Substitutions in a minibinder against an LCCL domain-containing protein

A tryptophan on a helix is the landmark of this site on an LCCL domain-containing protein from leotiomyceta. The binder facing it has 80 residues in four helices. Every structure here, and every gain, loss or lack of change, is computed rather than measured.

The target, possibly one domain of the full protein: MAAPAEKTVLDLNGNWIMQPHANTANNSSRGFQNAKLSDSSDVVLKAQGVNWLMRKVITMATVTLIVSQTKDAAGNILLDIENKPSGGMPGAVEKRVLNWEPVELNHTLFGNIRGRSRVAKISDLEDEWLKGGWEEGTEEVLHFKTEHIDSKGVVTQQVLGFVKVEGVRYQARRVLVTTEGSDKNVEITIIYDYLGAGEVSQ

The starting binder: MSNKEILAQRLYNFLMQFAENAEKNPEKYEEEKRAMLAEEEDSESDREDERIFKKIAEAYEAGNPGYLDYIEELVDRVRQ

Computed backbone of the complex, before any changes:
């Protein structure tokens, strides 16, 4: 269903389902399946160094996001997103503190990365493509930046916000992958439907 | 369970269901086979993975129980 007006980048709590891309097999998603508004993530995963096998496994699965967004005692926004694939397996959890402090970790898919996350004003984003597409009146978005330590010069940036397509409101991620020394950028948009606050079952 | 083991289990479940669909849901089987074999790769490691996947499909279609060994071979490559 459409994202309710009360859902914002400061309140993403609830469940969300990825809209299929145009090349996806029929009816693999439960959301607004007729819309098919997402780009395929295959090209981004390839630019991030993900091998053929894992890209196929990932891109064939329907993904549900289970979002918990809270604040710690210091007022930092804590954003936990479980990326639950279809088929009942436990999902990977993105754990983010929206304070722009770099965190290094070894990611199973991406290898060693340095990531940081923030609430950002659109005007503070440096890339023109990442600034575009947001619903009218948007001032703030979530900004995630990942430096791929094991893939020299590869940087992934994600901006999360809300878009309207033909009057329907969706959560969107705009994903940009750049490689130092290359003018070949990879740019995709992933669209999510709102599922509500209920439990997500198998 | 480690993240690598989670991914290996996801791959195993996918491959077992893929093979099972050859009999139970042939349309989905052919669609998944086509999508897996779409040409996009030029690394040696990716071509080897694709070759092993092809052997899974060929062995299952021939009634060869050796397809299970190919499934385990492909899954083990994720664990490494």
């Amino acid at each position: 269903m459409a994202a309710p007006a009360e859902k914002t980048v400061l309140d993403l709590n609830g469940n969300w389902i990825m809209q299929p891309h145009a090349n996806t097999a029929n009816n693999s998603s439960r959301g607004f399946q007729n819309a098919k508004l997402s780009d395929s993530s295959d090209v981004v995963l390839k630019a991030q160094g993900v091998n053929w096998l894992m890209r196929k496994v990932i891109t064939m699965a329907t993904v549900t996001l289970i979002v918990s967004q809270t604040k710690d005692a210091a007022g930092n926004i804590l954003l936990d997103i479980e990326n639950k694939p279809s088929g009942g397996m436990p999902g990977a959890v993105e754990k983010r503190v929206l304070n722009w402090e770099p965190v290094e970790l070894n990611h199973t898919l991406f290898g060693n990365i340095r990531g940081r996350s923030r609430v950002a004003k659109i005007s503070d984003l440096e890339d023109e493509w990442l600034k575009g597409g947001w619903e009218e009146g948007t001032e703030e978005v979530l900004h995630f930046k990942t430096e791929h330590i094991d893939s020299k010069g590869v940087v992934t940036q994600q901006v999360l916000g809300f878009v309207k397509v033909e009057g329907v409101r969706y959560q969107a991620r705009r994903v940009l992958v750049t490689t130092e020394g290359s003018d070949k950028n990879v740019e995709i948009t992933i669209i999510y439907d709102y599922l509500g606050a209920g439990e997500v079952s198998q | 369970m480690s993240n690598k083991e989670i991914l290996a289990q996801r791959l195993y479940n996918f491959l077992m269901q893929f093979a099972e669909n050859a009999e139970k849901n042939p349309e989905k089987y052919e669609e998944e086979k086509r999508a897996m074999l779409a040409e996009e790769e030029d690394s040696e490691s990716d071509r080897e993975d694709e070759r092993i996947f092809k052997k899974i499909a060929e062995a299952y279609e021939a009634g060869n129980p050796g397809y299970l060994d190919y499934i385990e071979e492909l899954v083990d490559r994720v664990r490494q």

Binder helix 1 runs past the target's helical L53, M54, V57 and M60 and its loop residues M89 and T108. Helices 2 and 3 gather around target W52, while helix 4 meets L53 and M54. Each design is compared with the baseline, the best design so far.

What does R10V+Q17R do in helix 1?

The predicted effect is positive, and the pair enters the baseline. R10 lies against target P85 and M89, whereas valine meets M89 and P90. R17 grazes target G87, where glutamine has no lasting contact. A compact nonpolar side chain plausibly suits the methionine and proline, but the credit cannot be divided between the substitutions.

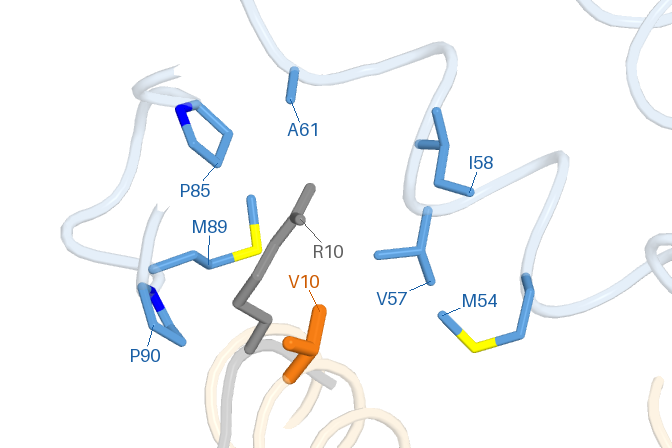
R10V, with the old side chain gray, the new one orange, and target residues including P85, M89 and P90 blue. Dashes in these pictures mark polar contacts in a single prediction; the text follows the consensus of the predictions, so the two can differ.

How does E40M fare in the loop after helix 2?

It ranks worse and is dropped. E40 forms a salt bridge with target K56, though it also sits near the target's negatively charged D42. Methionine finds no stable partner, which suggests that the bridge is worth more than relief from the repulsion.

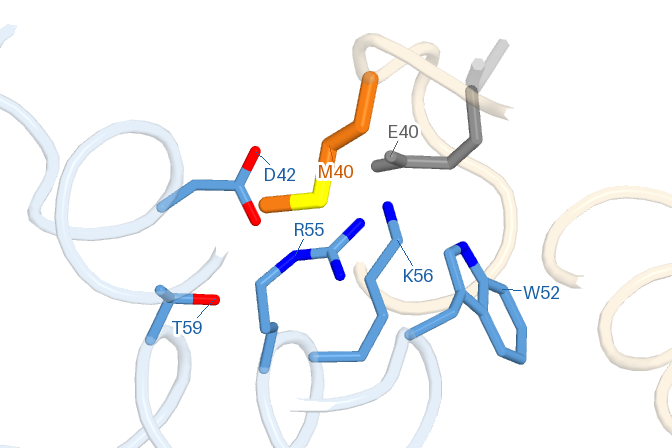
E40M near target D42, R55 and K56.

What about V10L in helix 1?

It is predicted to be neutral, so valine stays. Leucine keeps the contact with target M89 and trades P90 for V57, apparently an even exchange of nonpolar surfaces.

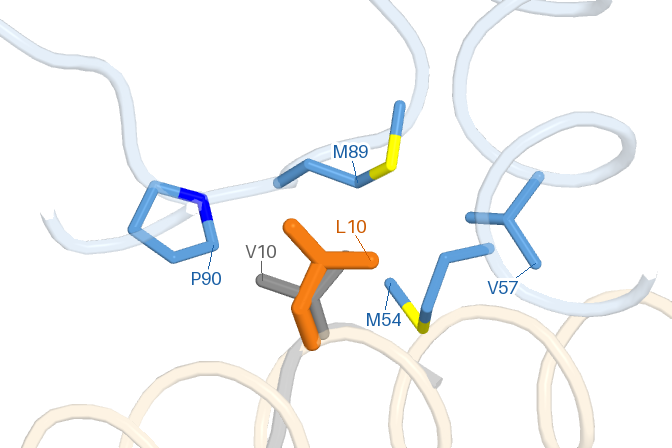
V10L among target M54, V57, M89 and P90.

What follows from N3T+Y60V, in helices 1 and 3?

This design ranks better and becomes the baseline. Threonine still rests against target T108 but gives up asparagine's hydrogen bonds to N106, T108 and the H107 backbone. Binder position 60 has no steady target contact before or after. Elsewhere, binder L11, L15 and M36 gain contacts with target M54, L53 and W52, respectively. That packing may outweigh the lost hydrogen bonds, and either substitution could be responsible.

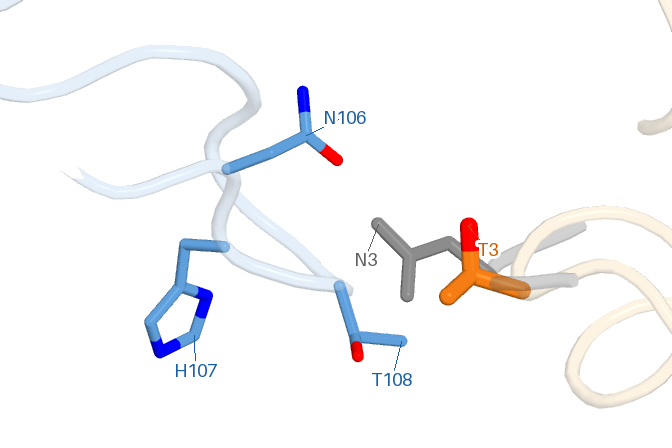
N3T beside target N106, H107 and T108.

How does helix 1 respond to L11W+R17Q?

The result is a far poorer predicted binder, and neither substitution is kept. L11 sits against target L53, M54 and V57. Tryptophan loses M54 and reaches W52 and K56 as the binder shifts, while Q17 loses the light touch on target G87. The bulky ring may crowd the target helix, but the loss of arginine could matter too.

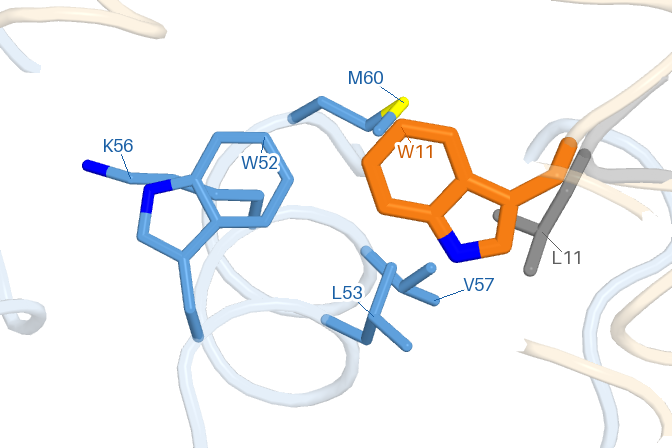
L11W near target W52, L53, K56 and V57, with the old binder overlaid on the new pose.

What happens with F14Y+D49S, in helices 1 and 3?

The predicted effect is strongly negative, and the baseline stands. There, F14 covers target V57 and M60, and D49 lies against target W52. The variant cannot be placed with confidence, so its contacts offer no explanation. A hydroxyl may be unwelcome on that nonpolar patch, though its effect cannot be separated from that of D49S.

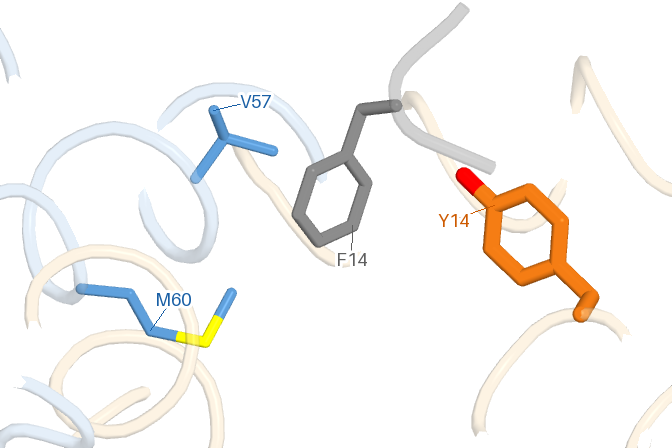
F14Y by target V57 and M60, with the variant overlaid on the earlier pose.

Where does D46Y+L74E, in helices 3 and 4, rank?

It ranks far worse and is discarded. Tyrosine keeps the contact with target W52 but forfeits aspartate's salt bridges to K46 and R55. Glutamate still meets target L53, putting a charge where leucine offers a nonpolar match. The binder moves, and either mismatch could account for the decline.

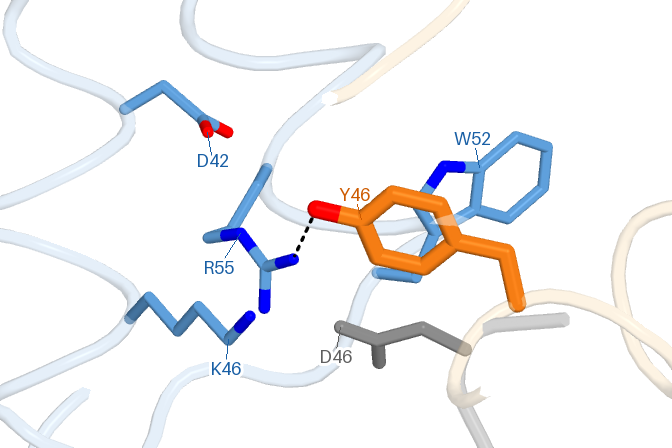
D46Y with target D42, K46, W52 and R55.

What is the effect of R17P in helix 1?

It is predicted to be deleterious, so arginine remains. The faint contact with target G87 disappears, and in the altered pose binder V10, L11 and L15 lose target P90, M54 and L53, respectively. Proline may distort the helix, or the missing arginine may itself be the cause.

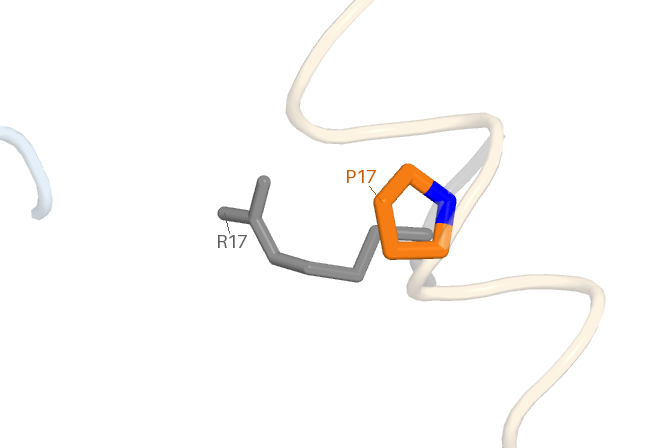
R17P, with the old binder overlaid on the new pose and no target residue near enough to draw.

How does D49R+E50N play out in helix 3?

This design is a much poorer predicted binder and is set aside. Both positions still touch target W52, and arginine also reaches N51 and L53, but binder M36 loses W52 and helix 1 loses some packing. Removing acids and adding a positive charge may suit this lysine- and arginine-bearing face poorly.

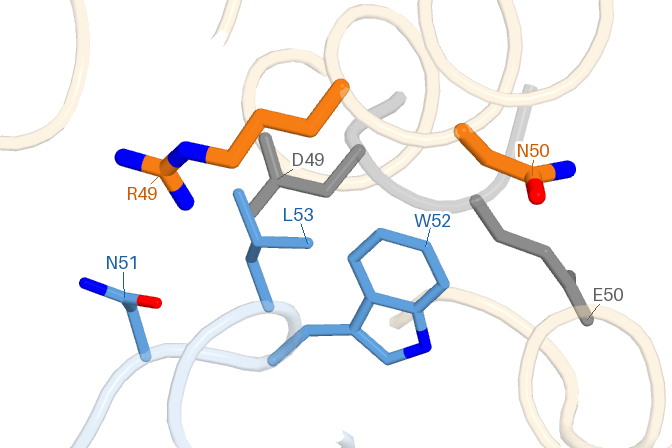
D49R+E50N around target N51, W52 and L53.

What comes of E32L+D49N, in helices 2 and 3?

The pair ranks far worse, leaving the baseline unchanged. E32 leans on target M60, whereas leucine holds no contact. N49 keeps target W52 and adds L53, and the repositioned binder loses several helix 1 contacts. This design alone cannot assign the blame.

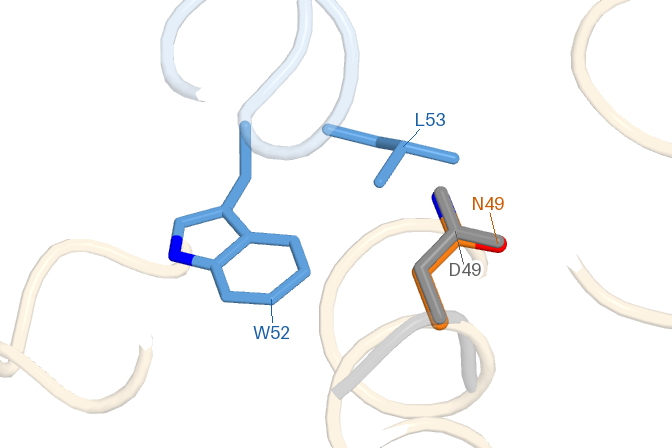
D49N by target W52 and L53, with the old binder overlaid on the new pose.

And R17Y+M36Q, in helices 1 and 2?

It is predicted to be strongly deleterious and is not carried forward. In the baseline, R17 brushes target G87 and M36 nestles among target W52, K56 and M60. No reliable pose emerges for the variant. A polar amide may be a poor replacement for methionine there, but R17Y may also contribute.

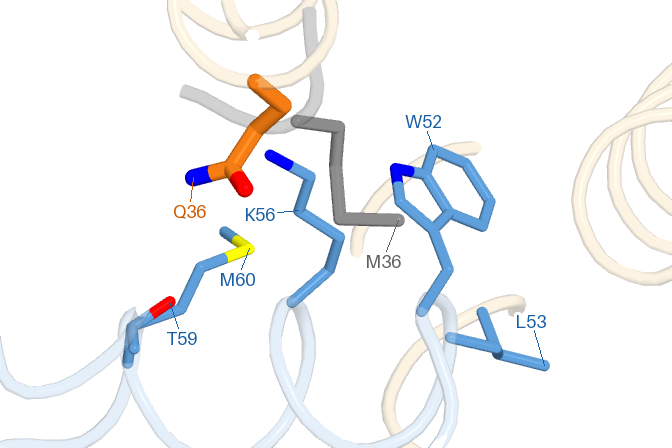
M36Q amid target W52, K56 and M60.

What does D49N do by itself?

Its predicted effect is strongly negative, so aspartate stays in helix 3. Asparagine touches target W52 just as aspartate does, yet the binder shifts, with T3 and L7 losing target T108 and V10 losing target P90. The local contact does not explain this. Since serine, arginine and asparagine all appear in much poorer designs, the negative charge probably matters.

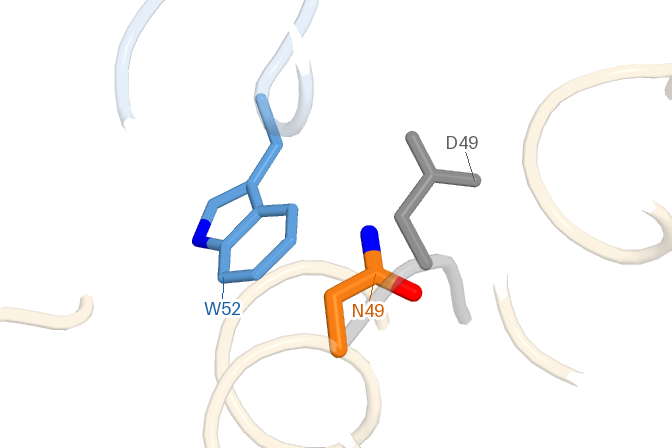
D49N next to target W52.

And E32L by itself?

It too ranks far worse and is left out. Leucine only skims target M60, where glutamate makes a steady contact, and helix 1 rearranges against the target. Why a helix 2 substitution does this is unclear, but a nearby methionine evidently does not guarantee that a more hydrophobic residue helps.

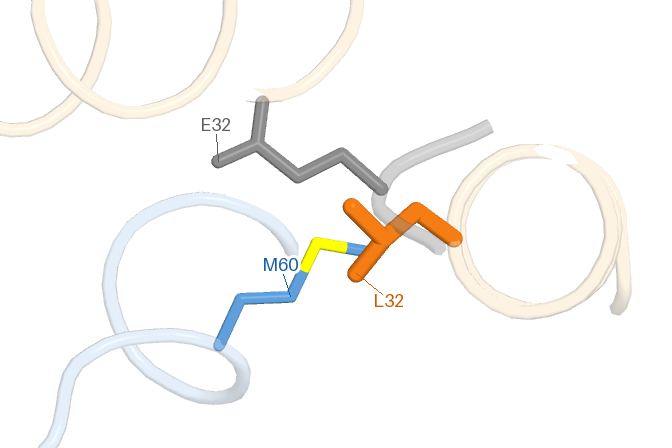
E32L next to target M60.

How does R17L compare in helix 1?

It gives a far poorer predicted binder, and R17 is retained. Leucine loses the touch on target G87, and the binder moves, shedding the same V10, L11 and L15 contacts as with proline. Leucine is comfortable in helices, so the shared problem is probably the absence of arginine.

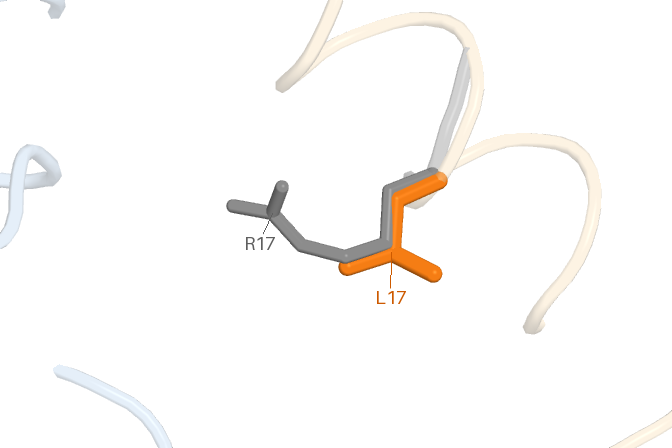
R17L, with the old binder overlaid on the new pose and no target residue within drawing range.

What does L11G bring to helix 1?

It is predicted to be beneficial and joins the baseline. Leucine presses on target L53, M54 and V57, while glycine only just reaches L53 and M54. Reduced contact does not explain a gain, and glycine usually destabilizes helices. Less bulk may let neighboring residues settle more comfortably, which would also fit the poor showing of the design containing L11W.

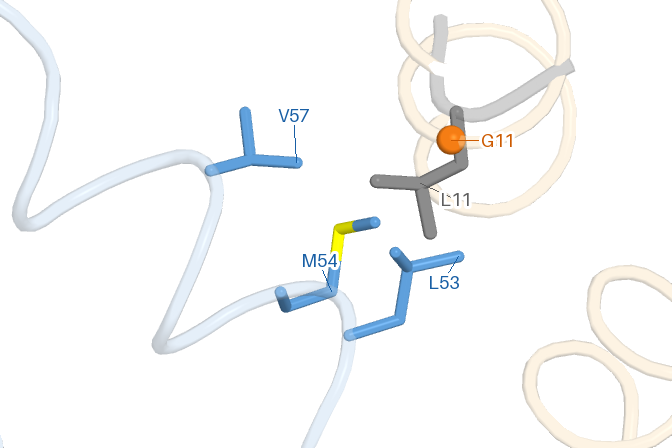
L11G facing target L53, M54 and V57.

Which design ranks highest overall?

The one carrying N3T+R10V+L11G+Q17R+Y60V ranks far better than the start, and its interface is predicted with confidence.

Its sequence: MSTKEILAQVGYNFLMRFAENAEKNPEKYEEEKRAMLAEEEDSESDREDERIFKKIAEAVEAGNPGYLDYIEELVDRVRQ

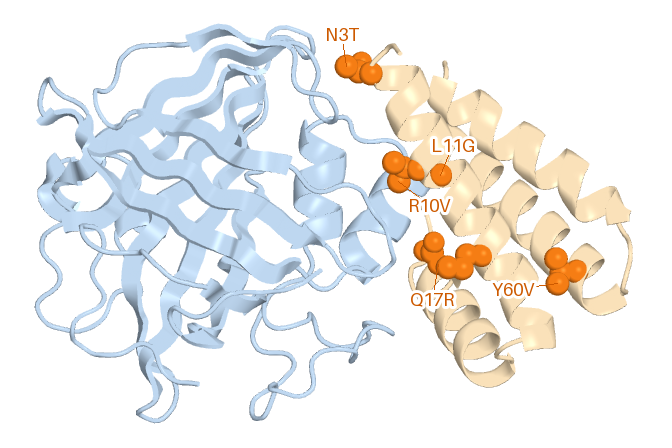
The final complex, with the target pale blue, the binder pale orange, and side chains that differ from the start as orange spheres.

What does this target want from a binder?

The predictions favor enclosing target W52 with binder M36, F53 and the acidic E41, D46, D49 and E50. Binder E41, D42 and D46 also supply salt bridges to the basic patch of target K46, R55 and K56. Nonpolar side chains cover the adjoining surface: binder L7, L15, L74 and V78 over target L53 and M54, F14 over V57 and M60, and valine or leucine at position 10 against M89.

They also favor glycine at binder position 11, glutamate at 32 and 40, and arginine at 17, which hydrogen-bonds to the backbone of target G87 in the final model. They argue against neutralizing binder E32, E40 or D49, or replacing R17. On the weaker evidence of paired substitutions, they also discourage bulk at position 11, loss of the acid at 46, and added polarity at 14, 36 or 74.